# Substitutions in a minibinder against a flavin reductase family protein

The target is a flavin reductase family protein from an unclassified Streptomyces.

Target sequence: MSAHLPTAVAERRGVSRDDFREVMTRFPACVTVVTAYDEDGPAGCTATAVVSLTDRPPSMAVSLNSGSGTLRRIVAAGTFAVNVLPAHLGHLVEQFATAGAAHRFDGVDFGPRHGAPVLAEAVASVVCDVTHTVPLLDHTLLVGAVVSAGATDDGEPLVLYRRAGHRLGGHRLAE

Starting binder sequence: MEITLEEALEVVKKALEKGYDVYVSKNMSKVDVDIYHPKNYAKPLYIFELERKGDKIIVRVLVG

Predicted complex (target, then binder):
Amino acid sequence: MSAHLPTAVAERRGVSRDDFREVMTRFPACVTVVTAYDEDGPAGCTATAVVSLTDRPPSMAVSLNSGSGTLRRIVAAGTFAVNVLPAHLGHLVEQFATAGAAHRFDGVDFGPRHGAPVLAEAVASVVCDVTHTVPLLDHTLLVGAVVSAGATDDGEPLVLYRRAGHRLGGHRLAE
Amino acid sequence: MEITLEEALEVVKKALEKGYDVYVSKNMSKVDVDIYHPKNYAKPLYIFELERKGDKIIVRVLVG
């Protein structure tokens, strides 16, 4: 088996972490908060590594640091939500990234939907039942089947680009 | 599993009488009614999915 991995590949250096982070700032991303309930109450963390995995069945994938307290609570709960932040709630990006667990929901309007906390002002939200947890390097790929979904018609998502929050602006491209 | 709207409303009434929390939310073209013990939102007691089909309301039991 290892004989099929050429030594030249093993010698090939990856980019530095700093160069990688700089290039990643050029990847526009919607900002989400991934949330779950357990017996201690709501948990949540900021996440941008979120993707629609497949629609057969409808499923999401989220990449979280394997040491994340929120990840542990999601896995124990078996259900989580993905909440797309609106542009006017940009302060929640840092709040759900860095505040202590007991304070992440301070001042946040949310309630339960299908056993997960859903932010009332989310532009879109999905509630997922966990189907897979796949450890990969220092992260875990969390996969969930979508059991509930909602979106607003008039929400403006928060877009992260070049280390700053942006609105999408007013005009769709001409057709 | 489907139930009648009257059966779902009776469950809601009894839940409120017991001090349980009831949440109603829009789920695209449907409405969800969730029922929780106030100390455990991670394990809903009931989830009813209500959908208008013509002049009728169809109720599906997702949890309960």

All structures and binding effects here are model predictions, and experiments might show something different.

## D32H and I47Q

Once D32H and I47Q are made, the predicted interaction with the target is severely undermined. In the parent, meaning the best design so far, D32 on binder strand 2 hydrogen-bonds to target H114, and I47 on strand 3 rests against that same histidine. The mutant cannot be placed reliably on the target. Losing both an acidic partner and a nonpolar neighbor may leave H114 poorly accommodated.

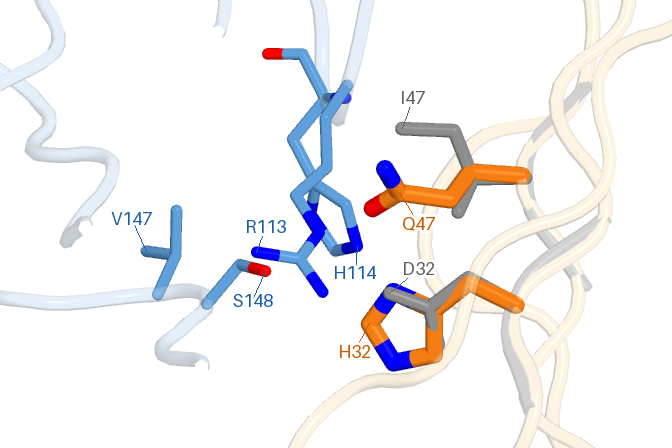
D32H and I47Q laid onto the parent's pose near target R113, H114 and S148, with old side chains gray, new ones orange and target residues blue. Here and below, any dashes link polar atoms that lie close in one sampled model; a bond that most other predictions lack is treated as absent in the text.

## M28A and A42G

In silico, M28A with A42G should not appreciably alter affinity. Both lie in binder loops. M28 touches target A149 and shares a backbone hydrogen bond with it, whereas alanine makes no lasting contact. G42 only grazes target Y37, which A42 lay against, and binder Y36 loses its packing on target G115. These contacts appear dispensable, and the parent is kept.

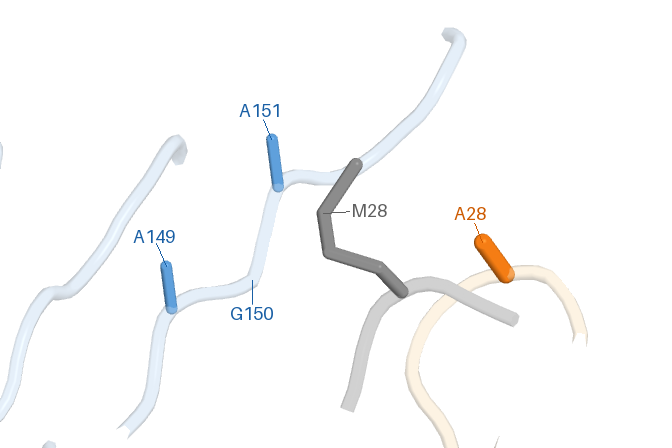
M28A beside target A149, G150 and A151.

## Y23I, D32R and D34S

If Y23I, D32R and D34S are introduced, binding is expected to weaken sharply. Y23, on binder strand 1, sits against target P112, while D32 and D34 hydrogen-bond to the side chain and backbone of target H114, respectively. No dependable pose emerges. Removing an aromatic ring and two acids while adding a positive charge near target R113 offers several possible causes.

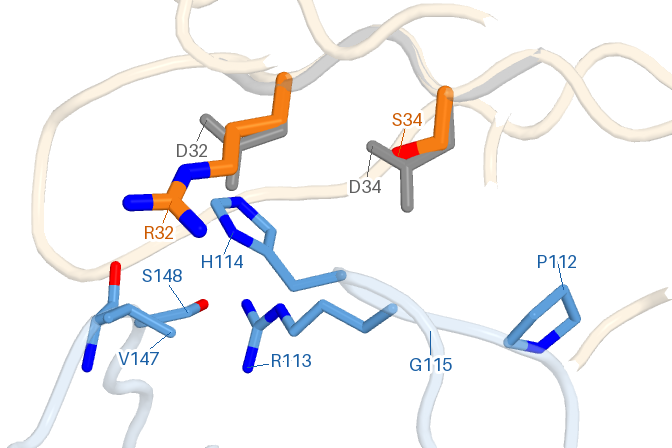
D32R and D34S laid onto the parent's pose near target P112, R113, H114 and G115.

## S25T and I47E

Think of S25T with I47E as a large downgrade to predicted binding. S25, on binder strand 1, only brushes target R113, and the mutant's position is too uncertain to show what threonine does there. As in the first mutant, a polar residue replaces I47, which hints that target H114 favors a nonpolar surface on this side.

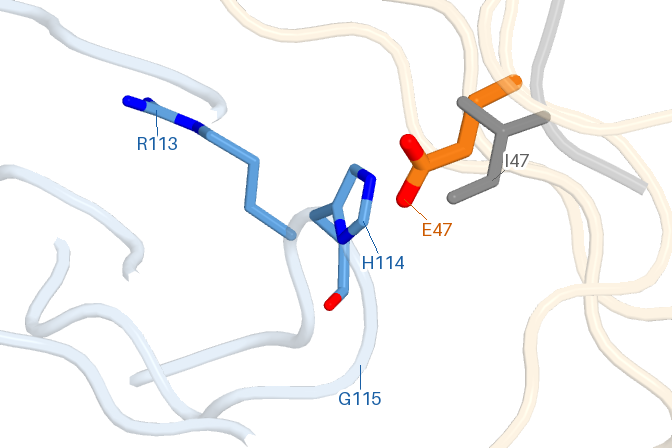
I47E near target R113, H114 and G115.

## Y23V and P44N

The Y23V, P44N mutant loses much of its predicted affinity and has no well-defined binding mode. Valine cannot offer target P112 the flat face of a tyrosine, and aromatic rings often stack well on proline. Binder P44 hardly meets target G115, but replacing it could loosen its loop, so either substitution might be responsible.

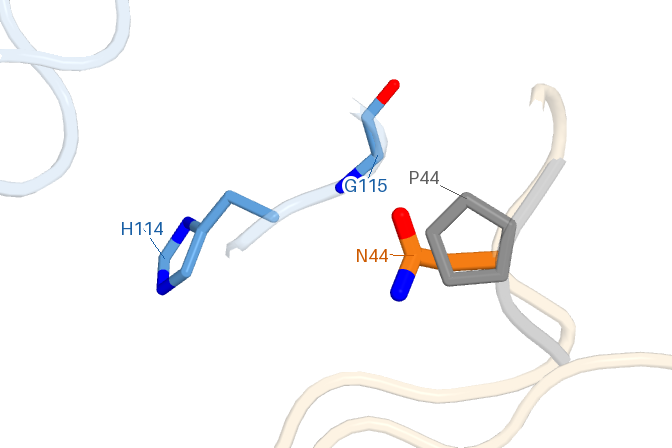
P44N near target H114 and G115.

## Y23F and I47G

With Y23F and I47G in place, the modelled interaction is badly undermined, and no trustworthy pose remains. Phenylalanine retains the ring that meets target P112. Glycine, however, removes the whole side chain that lay against target H114 and tends to destabilize strands. I47G is the likelier culprit, although the pairing cannot prove it.

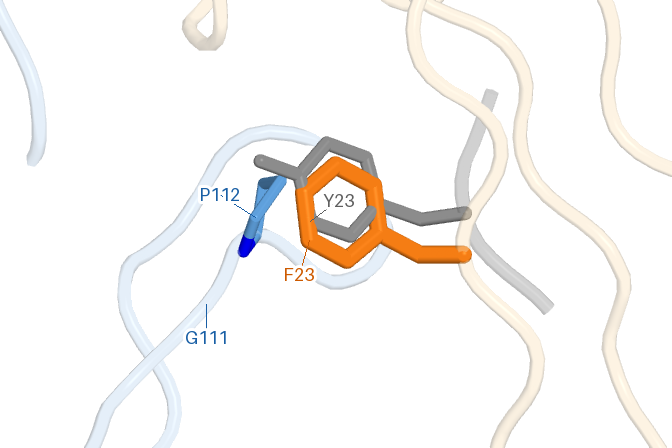
Y23F beside target G111 and P112.

## N27S and P44N

In silico, N27S with P44N should lower affinity. Binder loop residue N27 touches target S148 and hydrogen-bonds to the backbone of target A149, which the shorter serine may not reach. The mutant's placement is unreliable, however, and the loss of the proline near target G115 could also matter. The starting design is still the parent.

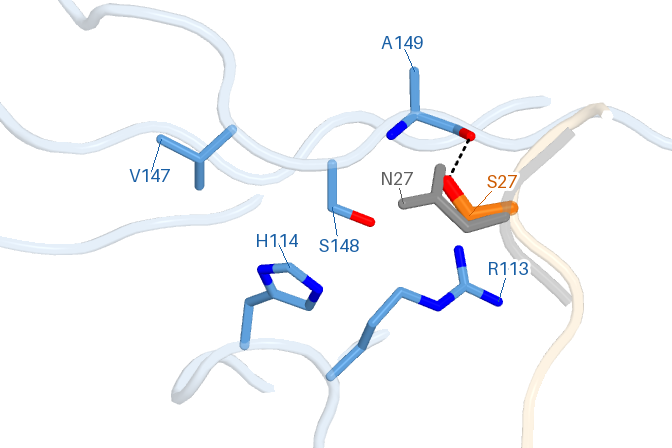
N27S near target H114, S148 and A149.

## S25N and D34E

If S25N and D34E are introduced, binding is predicted to improve. Where S25 only skimmed target R113, N25 lies against it and hydrogen-bonds to the backbone of target P112. E34, on strand 2, keeps the aspartate's bond to the target H114 backbone and adds packing against R113 and H114.

Both side chains are longer than before, and that reach apparently outweighs the packing lost between binder D32 and target H114, and between binder Y36 and target G115. The pair shares the credit, and this mutant becomes the parent.

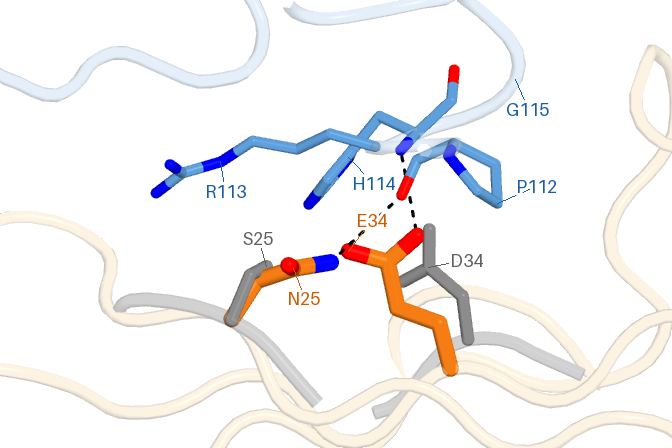
S25N and D34E along target P112, R113, H114 and G115.

## K26P and M28E

Think of K26P with M28E as neutral for predicted binding. In the new parent, the backbone of K26 on strand 1 hydrogen-bonds to target R113, and M28 rests on target A149 and G150. P26 keeps only a glancing contact with R113, and E28 has no persistent partner. Neither interaction seems essential, and the parent stays.

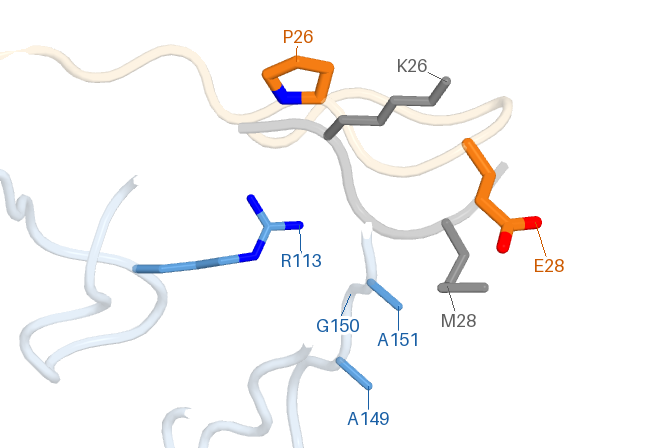
K26P and M28E near target R113, A149, G150 and A151.

## Y23M and Y36H

The Y23M, Y36H mutant suffers a large drop in predicted affinity and cannot be positioned with confidence. Both binder tyrosines contact target P112, and Y36, on strand 2, also hydrogen-bonds to the backbone of target H114 and G115. Histidine is probably too short to reproduce those bonds, while methionine gives up a ring against the proline.

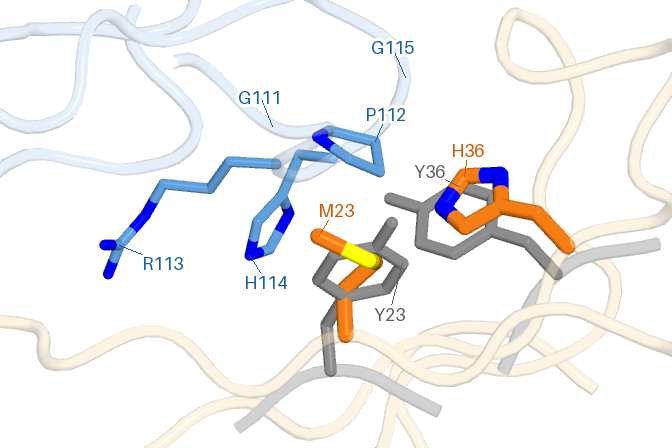
Y23M and Y36H near target P112, H114 and G115.

## Y23D and D32E

Once Y23D and D32E are made, the computed interaction is greatly weakened. E32 preserves the hydrogen bond to target H114, but D23 scarcely reaches target P112. Binder N25 also loses its bond to the P112 backbone, and binder K26 its bond to target R113. A small, charged residue at 23 plausibly suits the proline poorly and unsettles the neighboring strand contacts.

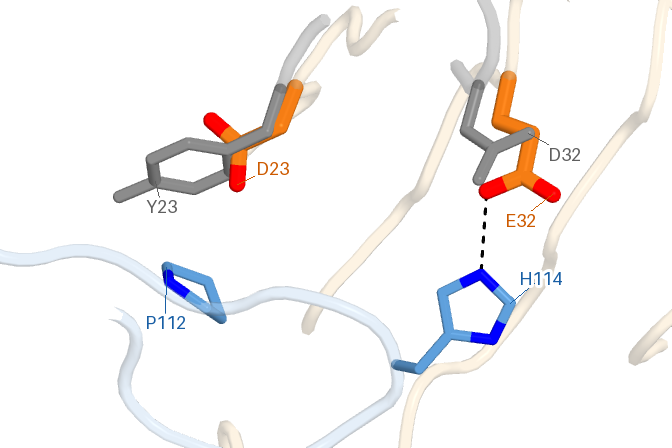
Y23D and D32E with target P112 and H114.

## Y23F and A42N

In silico, Y23F with A42N should raise affinity. F23 sits against target P112 as the tyrosine did, and N42 meets target Y37 as the alanine did, so the contacts do not explain the gain. The tyrosine hydroxyl is evidently unnecessary here, which strengthens the case against I47G in the earlier pairing. Both substitutions are carried forward.

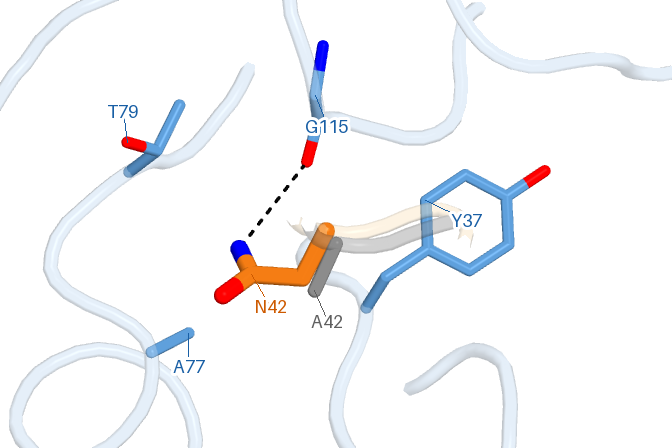
A42N near target Y37, A77, T79 and G115.

## N27E, D32S and I58V

If N27E, D32S and I58V are introduced, the model expects binding to improve. E27 trades the asparagine's bond to the target A149 backbone for hydrogen bonds to target H114 and S148. S32 gives up the aspartate's bond to H114, and position 58, on strand 4, has no lasting target contact before or after. Binder M28 regains its backbone bond with A149, while binder K26 loses its bond to target R113.

The long glutamate seems to take over as the partner of H114 while linking it to the nearby target strand. No substitution is tested alone, and all three pass into the new parent.

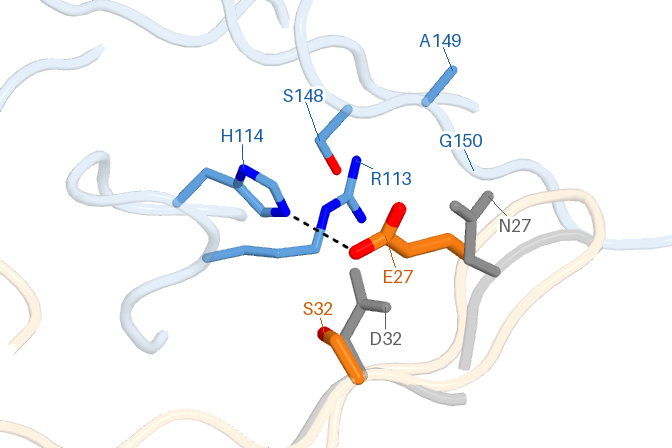
N27E and D32S near target R113, H114, S148 and A149.

## E49Q, K56E and L62S

Think of E49Q, K56E and L62S as leaving predicted binding about where it was. Q49, on binder strand 3, gains only a faint contact with target H114. On strand 4, position 56 still lacks a steady partner, and S62 grazes H114 as the leucine did. These positions appear peripheral, and the parent is retained.

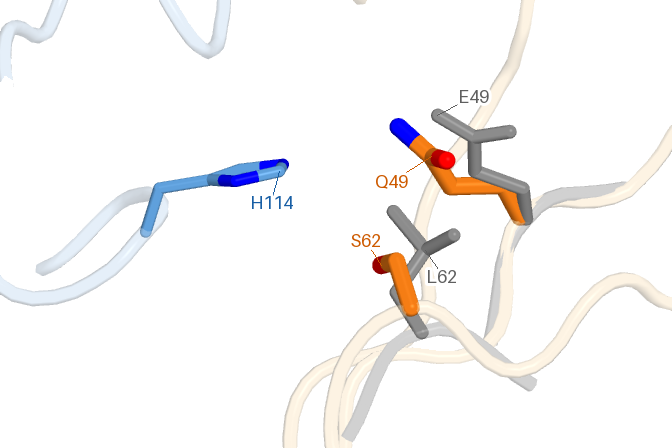
E49Q and L62S near target H114.

## N25E and E27D

The N25E, E27D mutant loses predicted affinity. E25 still lies against target R113, but its side chain lacks asparagine's donor group, and the bond to the target P112 backbone disappears. The shorter D27 lets go of target H114 and S148, instead touching target G150 and forming a salt bridge with R113. Binder E34 also pairs with R113, while binder M28 loses its backbone bond with target A149. The added charge pairs apparently cannot repay the lost hydrogen bonds.

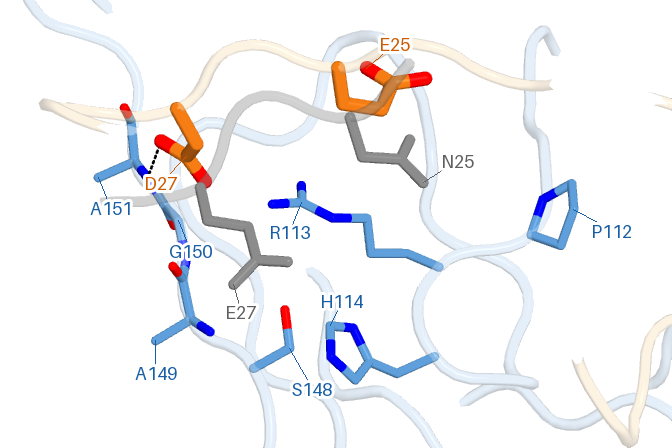
N25E and E27D near target P112, R113, H114, S148 and G150.

## N25K and L62F

Once N25K and L62F are made, the predicted interaction is severely undermined, leaving no credible pose. Lysine replaces the compact amide that bonded to the target P112 backbone and brings a positive charge next to target R113, where repulsion is plausible. F62 adds bulk at a binder position that only brushed target H114, and may contribute too.

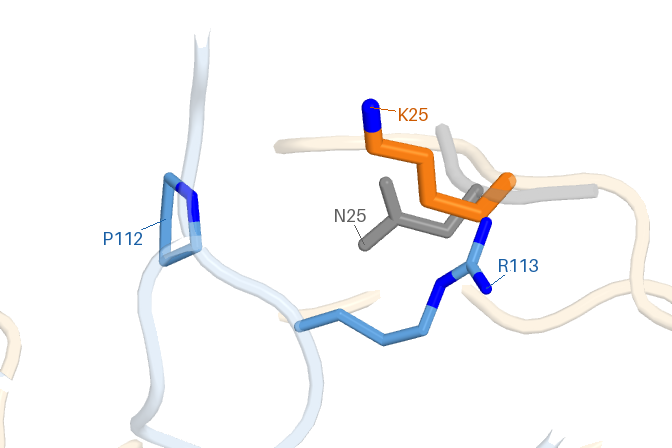
N25K beside target P112 and R113.

## F23M and L62F

In silico, F23M with L62F should lower affinity. M23 still contacts target P112, though a flexible chain may fit it less well than a ring, and F62 loses the leucine's faint contact with target H114. This mutant also carries L62F yet suffers less than the previous one, suggesting that N25K does harm of its own.

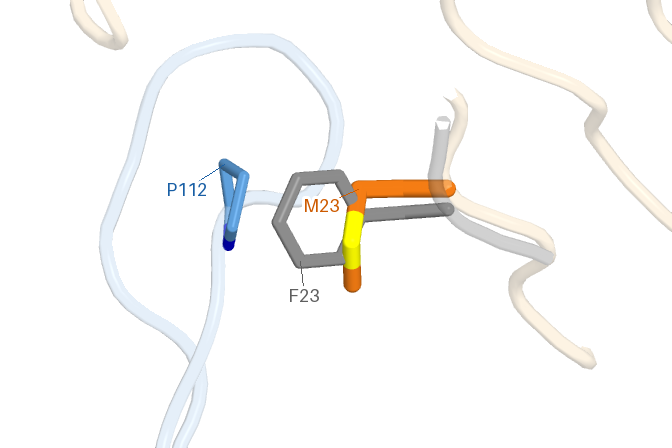
F23M against target P112.

## E2R and K26E

If E2R and K26E are introduced, predicted binding stays about the same. Binder position 2, in the N-terminal loop, has no steady target contact with either residue, and position 26 only skims target R113 as lysine or glutamate. Reversing a charge seems to matter little where the side chain is not engaged. The parent is unchanged.

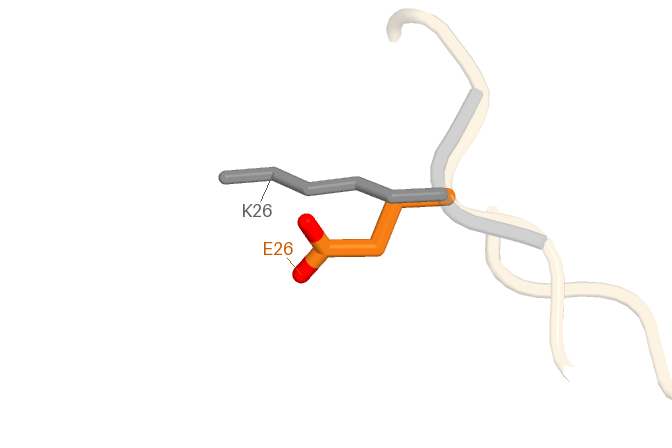
K26E, with no target residue close enough to be drawn.

## K26E, K53V and L62S

Think of K26E, K53V and L62S as another neutral set for predicted binding. E26 again grazes target R113, position 53 on binder strand 3 has no lasting target contact before or after, and S62 loses a marginal contact with target H114. None seems to affect a contact that matters, and none is adopted.

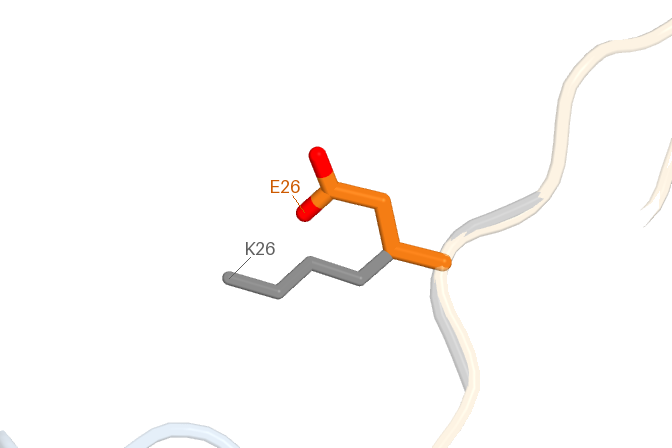
K26E, again with no target residue near enough to show.

## The final design

The best design carries Y23F, S25N, N27E, D32S, D34E, A42N and I58V. It is predicted to bind far better than the starting binder, with a confidently modelled interface.

Final binder sequence: MEITLEEALEVVKKALEKGYDVFVNKEMSKVSVEIYHPKNYNKPLYIFELERKGDKIVVRVLVG

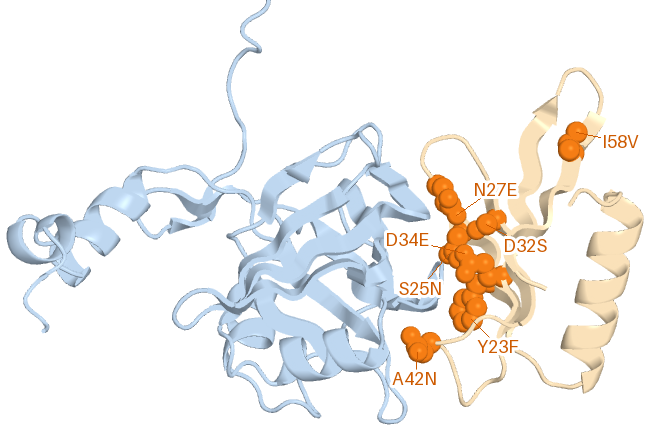
The whole final complex, with the target pale blue, the binder pale orange and side chains that differ from the start as orange spheres.

## What this target wants from a binder

The predictions favor a binder that grips the target from P112 to G115, although substitutions came in groups and individual roles are inferred. Target P112 is best served by aromatic rings, from binder F23, Y36 and Y41. The target backbone along this stretch calls for hydrogen-bonding groups of the right reach: asparagine at binder 25, glutamate at 34 and tyrosine at 36.

Target H114 appears to suit a nonpolar isoleucine at binder 47 and an acidic partner, best supplied by a glutamate at 27 that also reaches target S148. With that glutamate present, serine suffices at 32. At the edges, binder Y41 and N42 meet target Y37, and the backbone of binder M28 bonds to target A149. Binder positions 2, 26, 28, 49, 53 and 56 tolerate the changes tried.

The predictions argue against losing the rings at binder 23 or 36, making 47 polar or glycine, replacing P44 with asparagine, or placing phenylalanine at 62. They also disfavor positive charge at 25 or 32, and trading the hydrogen bonds of 25 and 27 for salt bridges to target R113.